# Shaping a minibinder against a DUF3168 protein

The target was a DUF3168 domain-containing protein from Planococcaceae, or possibly one domain of it: MIQTSLWPLQQAIFQRLSTDAAVMAIATGVHDAVEDGLVHPYITIGAPTTDPLATKNTFKEEVSVVIHAWSTYSGKKEAQEMLNTIMQAIGKGLSIEGPFKLLSVSYPSLQVIDDIDPRIKHGLASFTFTIKNI

The starting binder had 71 residues: SRKERRAERIAREFARRNGLEPSLDVREDIVTLRRNGESAGGYIKELLRDPRRPFDERRVRRLLERLARRL

Folding the sequences together gives this model.
Amino acid sequence: MIQTSLWPLQQAIFQRLSTDAAVMAIATGVHDAVEDGLVHPYITIGAPTTDPLATKNTFKEEVSVVIHAWSTYSGKKEAQEMLNTIMQAIGKGLSIEGPFKLLSVSYPSLQVIDDIDPRIKHGLASFTFTIKNI
Amino acid sequence: SRKERRAERIAREFARRNGLEPSLDVREDIVTLRRNGESAGGYIKELLRDPRRPFDERRVRRLLERLARRL
Repeated sequence: MIQTSLWPLQQAIFQRLSTDAAVMAIATGVHDAVEDGLVHPYITIGAPTTDPLATKNTFKEEVSVVIHAWSTYSGKKEAQEMLNTIMQAIGKGLSIEGPFKLLSVSYPSLQVIDDIDPRIKHGLASFTFTIKNI
Repeated sequence: SRKERRAERIAREFARRNGLEPSLDVREDIVTLRRNGESAGGYIKELLRDPRRPFDERRVRRLLERLARRL
């Protein structure tokens, strides 16, 4: 049975980040969405997007995920450190539940951009995961 | 959405008046301004998608001004 890895991947990323000592030392929490009352700095996991790579005998997905860092530090340093910490944590590997095998993870694209709220330094870590149905 | 269309219109008008190239990534809610291969982006999701927050055109324009200053 062919299945999408969207939810299992999101759960794996959440578990990796929320249990990583370096991540939890620099961020107040890891969340699926921005909510009122969250204490900065924090991390949110963007909704995954997939492009299937079907072959005759296999089903693979290239899944794009943007992980967001939300900092109110007066400069870019905190957001940049958060992005490095996120990259290092994801680089340690993920355990994905279900009939899936993680084949590869891209080096991420990292950037700090402006936010509509001028107090926020907004970090973006953009990853691509290649996942095979087993 | 109506808010996304308003934000896009404001960005395009602002960019035209300032000789910039705009884009809006509706999936990630990032507005980007470009000049001569350089770009500056800004995140606007909370304004666009939070039903508790009315659309504030002045905040969109202030963000665009900040982005333009970086270019």

The site spanned target strands, carrying Val66, His68, Trp70, Ile113, Asp114, Asp115 and His122, and loops bearing Asp36, Ile116 and Pro118. The binder's third strand formed backbone hydrogen bonds with target Asp114 and Ile116, while its third helix laid side chains against the same stretch. All structures and shifts in binding described here were computed, not measured.

Each mutant was compared with the template, the best design up to that point. Every change was made in the binder.

## The pairing strand and its surroundings

The first mutant, p.Gly42Arg, replaced a third-strand glycine that grazed target Ile113 and Asp114. It scored below the template and could not be placed reliably on the target. A long side chain may have crowded the strand pairing.

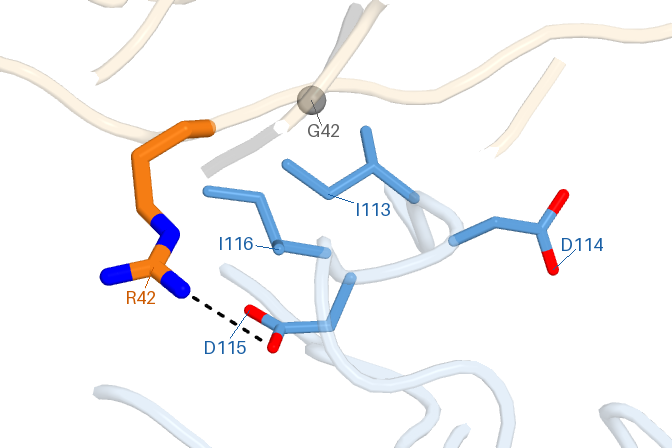
The p.Gly42Arg change beside target Ile113 through Ile116, with the old residue gray, the new one orange and the target blue. Only one of the repeated predictions is pictured each time, with dashes for its possible hydrogen bonds; the text counts only contacts that most of the models share.

In p.Arg52Tyr, a loop arginine in faint contact with target Asp36 became aromatic. This was predicted to be severely damaging, and no dependable binding mode emerged. So slight a contact hardly explained the loss, although a flexible, positive side chain may suit the nearby acid.

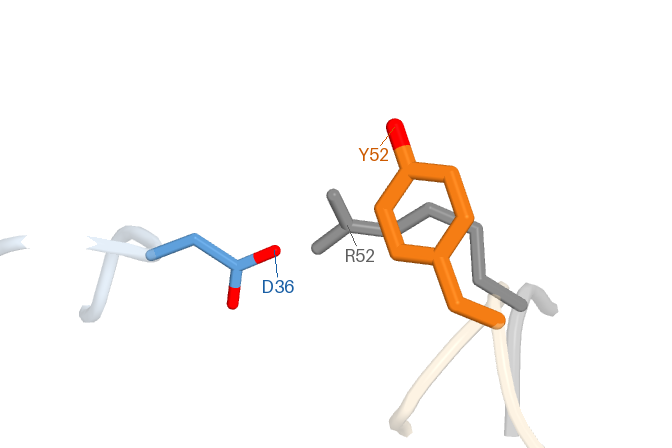
The p.Arg52Tyr mutant overlaid on the template's pose near target Asp36.

One mutant combined p.Gly41Ala, p.Glu46Arg, p.Glu57Arg and p.Arg70Gln. Binder Gly41 had shared a backbone hydrogen bond with target Asp114, and binder Arg70 had formed a salt bridge to it, close to the target's similarly charged Lys76. Binder Glu46 had brushed target Val34 and Trp70, while binder Glu57 lacked lasting contacts. The set was expected to hurt greatly and left the docking uncertain. Losing the salt bridge was one possible cause, but no change was isolated.

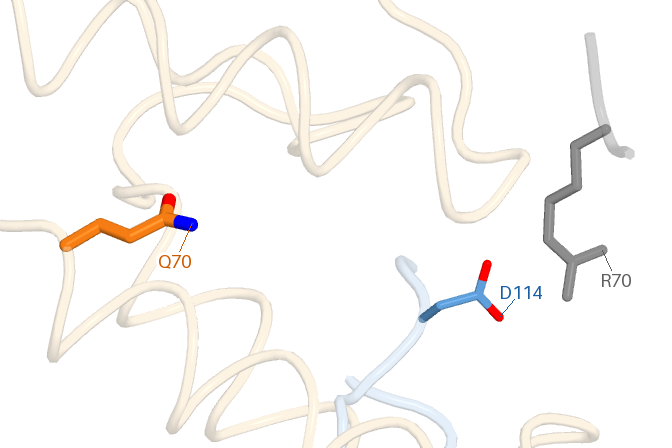
The p.Arg70Gln change beside target Asp114, superimposed on the template's pose.

On the second helix, p.Glu46Met replaced the glutamate skimming target Val34 and Trp70. It was predicted to be tolerated, with no gain, and was not kept. Methionine settled against both hydrophobic residues, but binder Glu28 lost its packing with target Val66, and binder Arg53 its salt bridge to target Asp36. These effects may have cancelled.

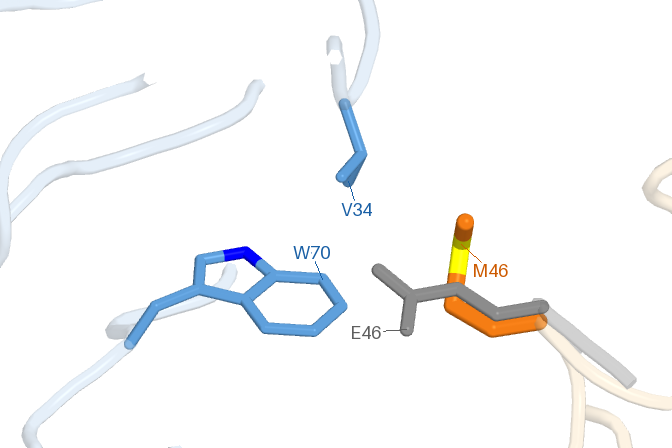
The p.Glu46Met change with target Val34 and Trp70.

## The hydrophobic surfaces around target Ile113 and Ile116

Next came p.Tyr43Glu, p.Ile44Phe, p.Leu47Phe and p.Arg53Lys together. Binder Tyr43 had nestled against target His68, Trp70, Asp115 and His122, with backbone bonds to Asp114 and Ile116. Binder Ile44 and Leu47 had rested on target Ile116, and binder Arg53 had paired with target Asp36. The mutant scored far below the template, without a credible complex. Trading a broad ring for an acid beside target Asp115 was plausibly costly, though the other changes could have contributed.

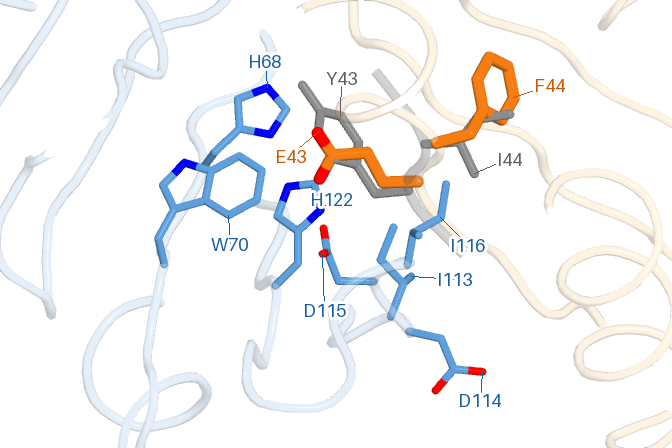
The p.Tyr43Glu and p.Ile44Phe changes among target His68, Trp70, Ile113 through Ile116, and His122.

The p.Ile30Val change shortened a second-strand side chain lying against target Ile113. It was predicted to be highly damaging, and the binder's position became uncertain. Valine has just one carbon fewer, suggesting that this packing depended on reach.

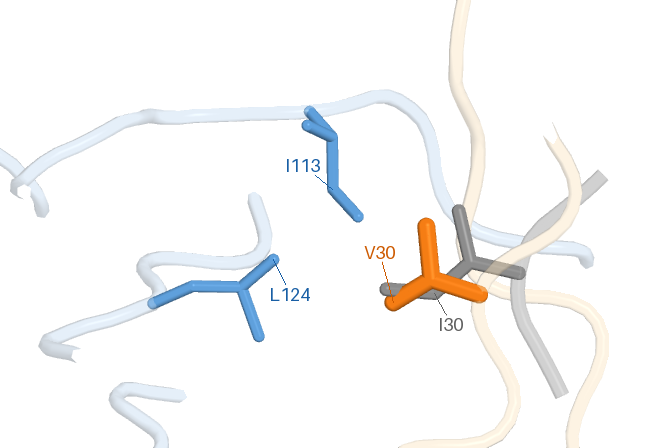
The p.Ile30Val change facing target Ile113 and Leu124.

Another mutant joined p.Arg27Leu, p.Ile30Trp, p.Tyr43His and p.Ile44Met. On the target, the old residues had respectively grazed Thr49, leaned on Ile113, covered the patch around Trp70 and met Ile116. The combination was expected to hurt badly and gave no trustworthy arrangement. Reshaping several packing residues at once may have spoiled the fit.

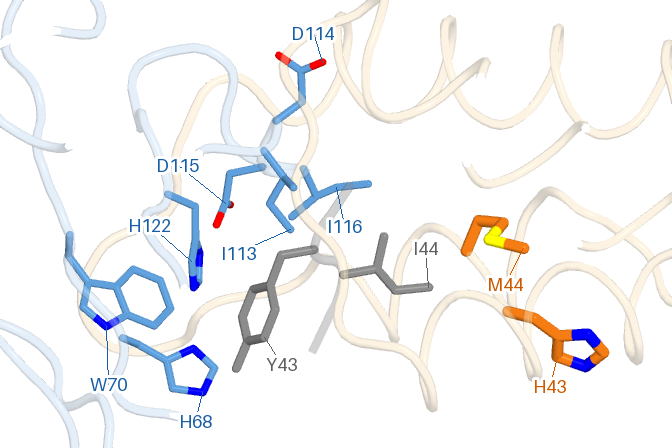
The p.Tyr43His and p.Ile44Met changes overlaid on the template's pose near target His68, Trp70, Ile116 and His122.

In the third helix, p.Val60Phe enlarged a residue that only just reached target Ile116. It scored far above the template and replaced it. Phenylalanine still made only glancing contact. Binder Glu46 took over from Leu47 against target Ile116, and binder Arg53 lost its salt bridge. These contacts did not explain the gain; perhaps the ring steadied the binder's own core.

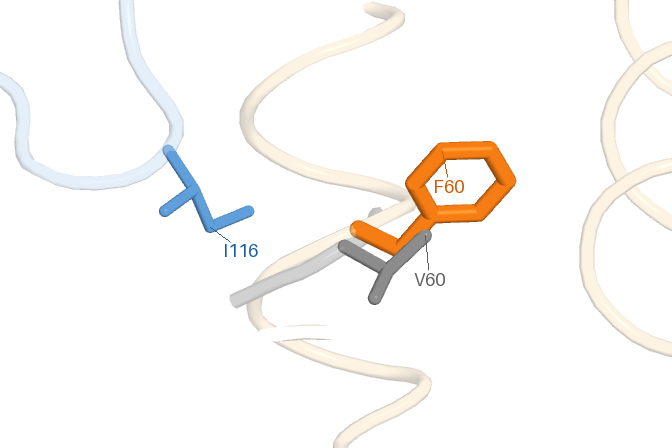
The p.Val60Phe change near target Ile116.

## The strand and helix flanking target Asp114

The Phe60 template then received p.Gly41Ile, p.Ile44Val, p.Phe60Tyr and p.Arg70Ile. Binder Gly41 and Arg70 had held target Asp114, the former through its backbone and the latter by packing and a salt bridge. Binder Ile44 and Phe60 had lightly touched target Ile116. The mutant was predicted to be very damaging, with no reliable placement. Crowding at the strand or loss of the charge pair could have been responsible.

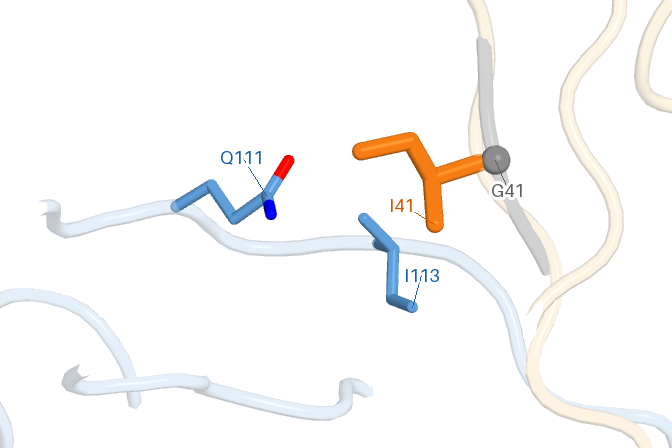
The p.Gly41Ile change superimposed on the template's pose beside target Gln111 and Ile113.

Alone, p.Gly41Ala added a methyl group to the residue whose backbone bonded to target Asp114. It was predicted to be advantageous and joined the template. Alanine kept that bond and pressed against target Ile113, although binder Glu46 loosened from target Ile116. The methyl probably filled a small gap, and may also have stiffened the strand. Its earlier companions had apparently masked a useful change.

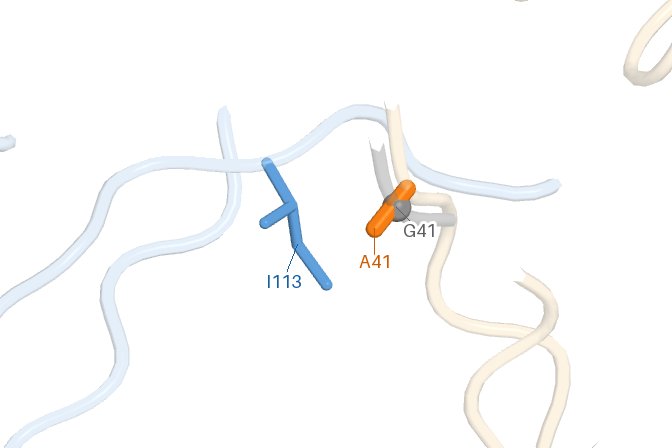
The p.Gly41Ala change next to target Ile113.

The following mutant carried p.Glu28Met, p.Asn36Gly, p.Glu46Arg and p.Arg70Gln. Binder Glu28 and Glu46 had brushed target Val66 and Ile116 respectively, binder Asn36 had no stable target partner, and binder Arg70 had paired with target Asp114. It scored far below the template, its binding mode unresolved. Both mutants containing p.Glu46Arg and p.Arg70Gln had now fared poorly, casting suspicion on that pair without separating them.

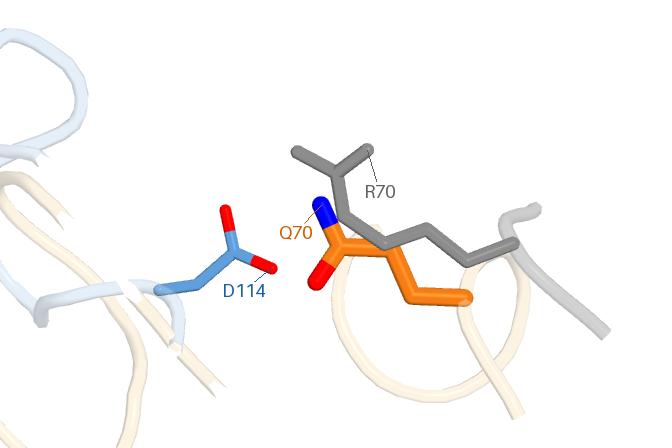
The p.Arg70Gln change and target Asp114, with the mutant laid over the template's pose.

With p.Arg66His, the third helix exchanged an arginine that had formed a salt bridge with target Asp114, hydrogen-bonded to the backbone of Asp115 and Ile116, and rested on Pro118. This was expected to hurt severely, and no convincing complex resulted. Histidine, shorter and mostly neutral, probably could not span those partners.

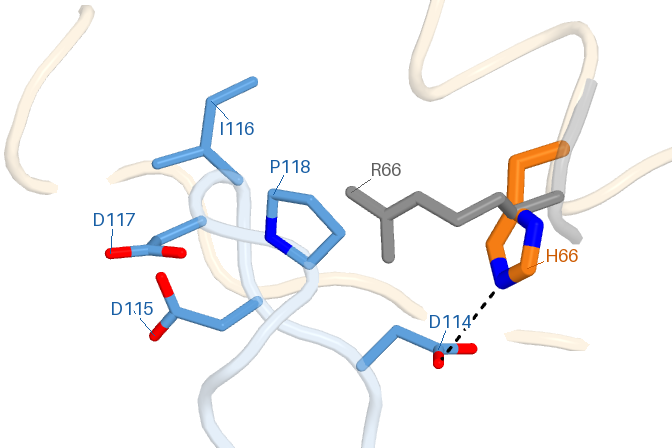
The p.Arg66His change alongside target Asp114 through Pro118.

The neighboring change, p.Leu67Met, altered a side chain lying against target Asp114. It scored about level with the template and was not adopted. Methionine preserved the contact, suggesting that either hydrophobic chain could serve. Meanwhile, binder Arg66 lost its salt bridge and binder Arg70 approached the target's positive Lys76.

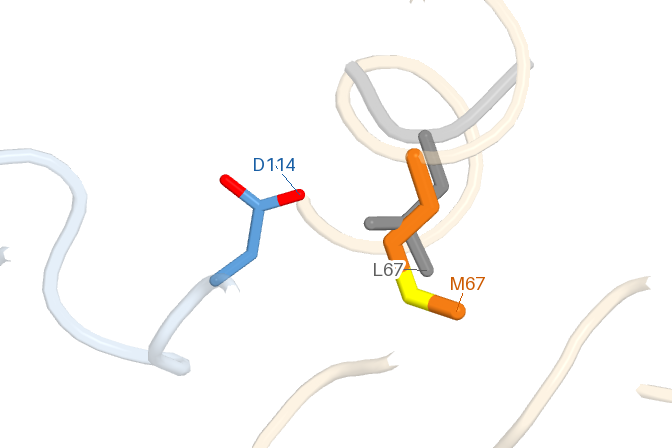
The p.Leu67Met change beside target Asp114.

## The loops at the rim

The p.Glu28Gln change neutralized a loop residue at the fringe of target Val66. Its predicted effect was negligible, so the template stood. Glutamine made equally scant contact, and the charge seemed to matter little.

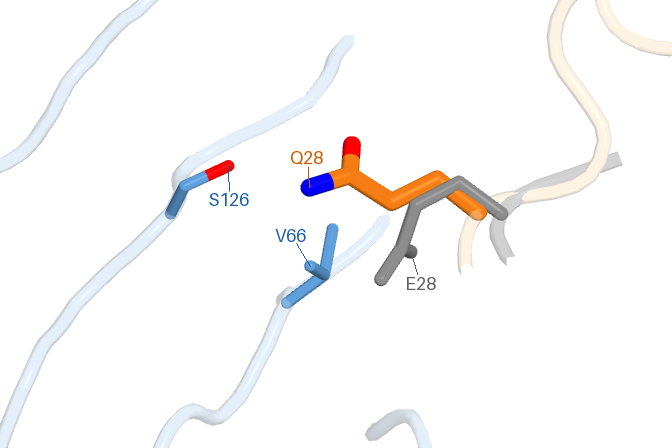
The p.Glu28Gln change near target Val66 and Ser126.

A further mutant grouped p.Arg27Lys, p.Glu28Asp, p.Lys45Gly and p.Arg62Glu. Binder Glu28 had grazed target Val66, while the others had no persistent target contacts. The set was expected to help and became the template. Binder Lys27 now lay against target Thr49, binder Asp28 stayed marginal, and the other two still lacked steady partners. Elsewhere, binder Ile30 and Phe60 gained packing with target Leu124 and Ile116 respectively, while binder Arg66 lost its salt bridge. A subtle reseating may have helped, but no single change could be credited.

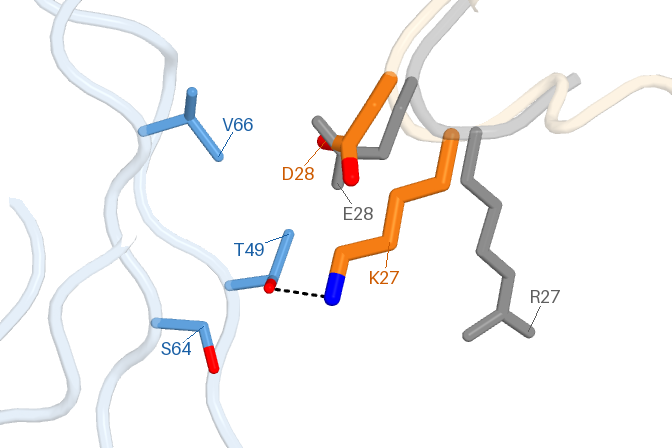
The p.Arg27Lys and p.Glu28Asp changes with target Thr49, Ser64 and Val66.

In p.Arg52Lys, lysine replaced an arginine that by now formed a salt bridge with target Asp36. The change was predicted to be tolerated but offered no advantage and was not retained. Lysine only skimmed that acid, and binder Lys27 lost its packing with target Thr49. Considered alongside tyrosine, this suggested that positive charge or flexibility mattered more than a fixed bridge.

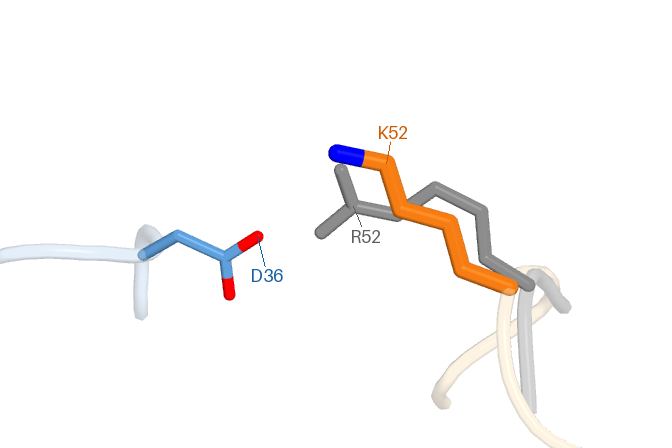
The p.Arg52Lys change near target Asp36.

## The interface as a whole

The best design scored far above the start and had a confidently predicted interface. It carried p.Arg27Lys, p.Glu28Asp, p.Gly41Ala, p.Lys45Gly, p.Val60Phe and p.Arg62Glu.

Its sequence was: SRKERRAERIAREFARRNGLEPSLDVKDDIVTLRRNGESAAGYIGELLRDPRRPFDERRFRELLERLARRL

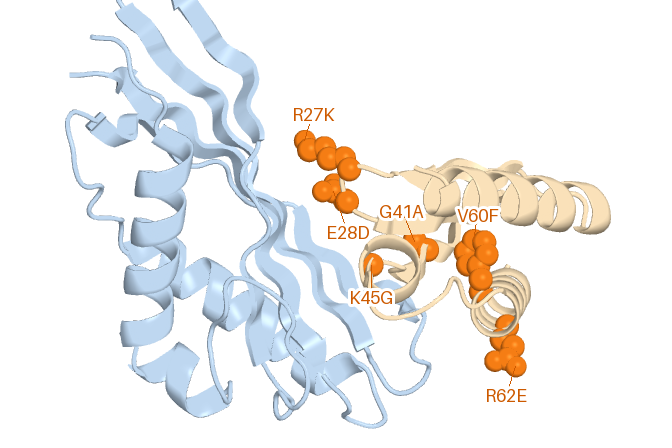
The final complex, with the target pale blue, the binder pale orange and side chains differing from the start as orange spheres.

The predictions favored a binder strand paired with the backbone of target Asp114 and Ile116, surrounded by closely fitted hydrophobic side chains. Target Ile113 was best served by a small alanine at binder position 41 and a full-length isoleucine at 30. Binder Tyr43 covered the target's aromatic patch, although it was never changed alone. Binder Arg59, Phe60 and Leu63 surrounded target Ile116, with phenylalanine strongly preferred over valine at 60.

Near the target's acids, the predictions favored long, positive binder side chains: Arg66 reaching the backbone of target Asp115, arginine or lysine at 52 beside target Asp36 and, less certainly, binder Arg70 pairing with target Asp114. Binder positions 28, 46 and 67 allowed some latitude. The changes to avoid, as modelled, were arginine at 42, valine at 30, tyrosine at 52, histidine at 66, and combinations that disturbed several central contacts at once.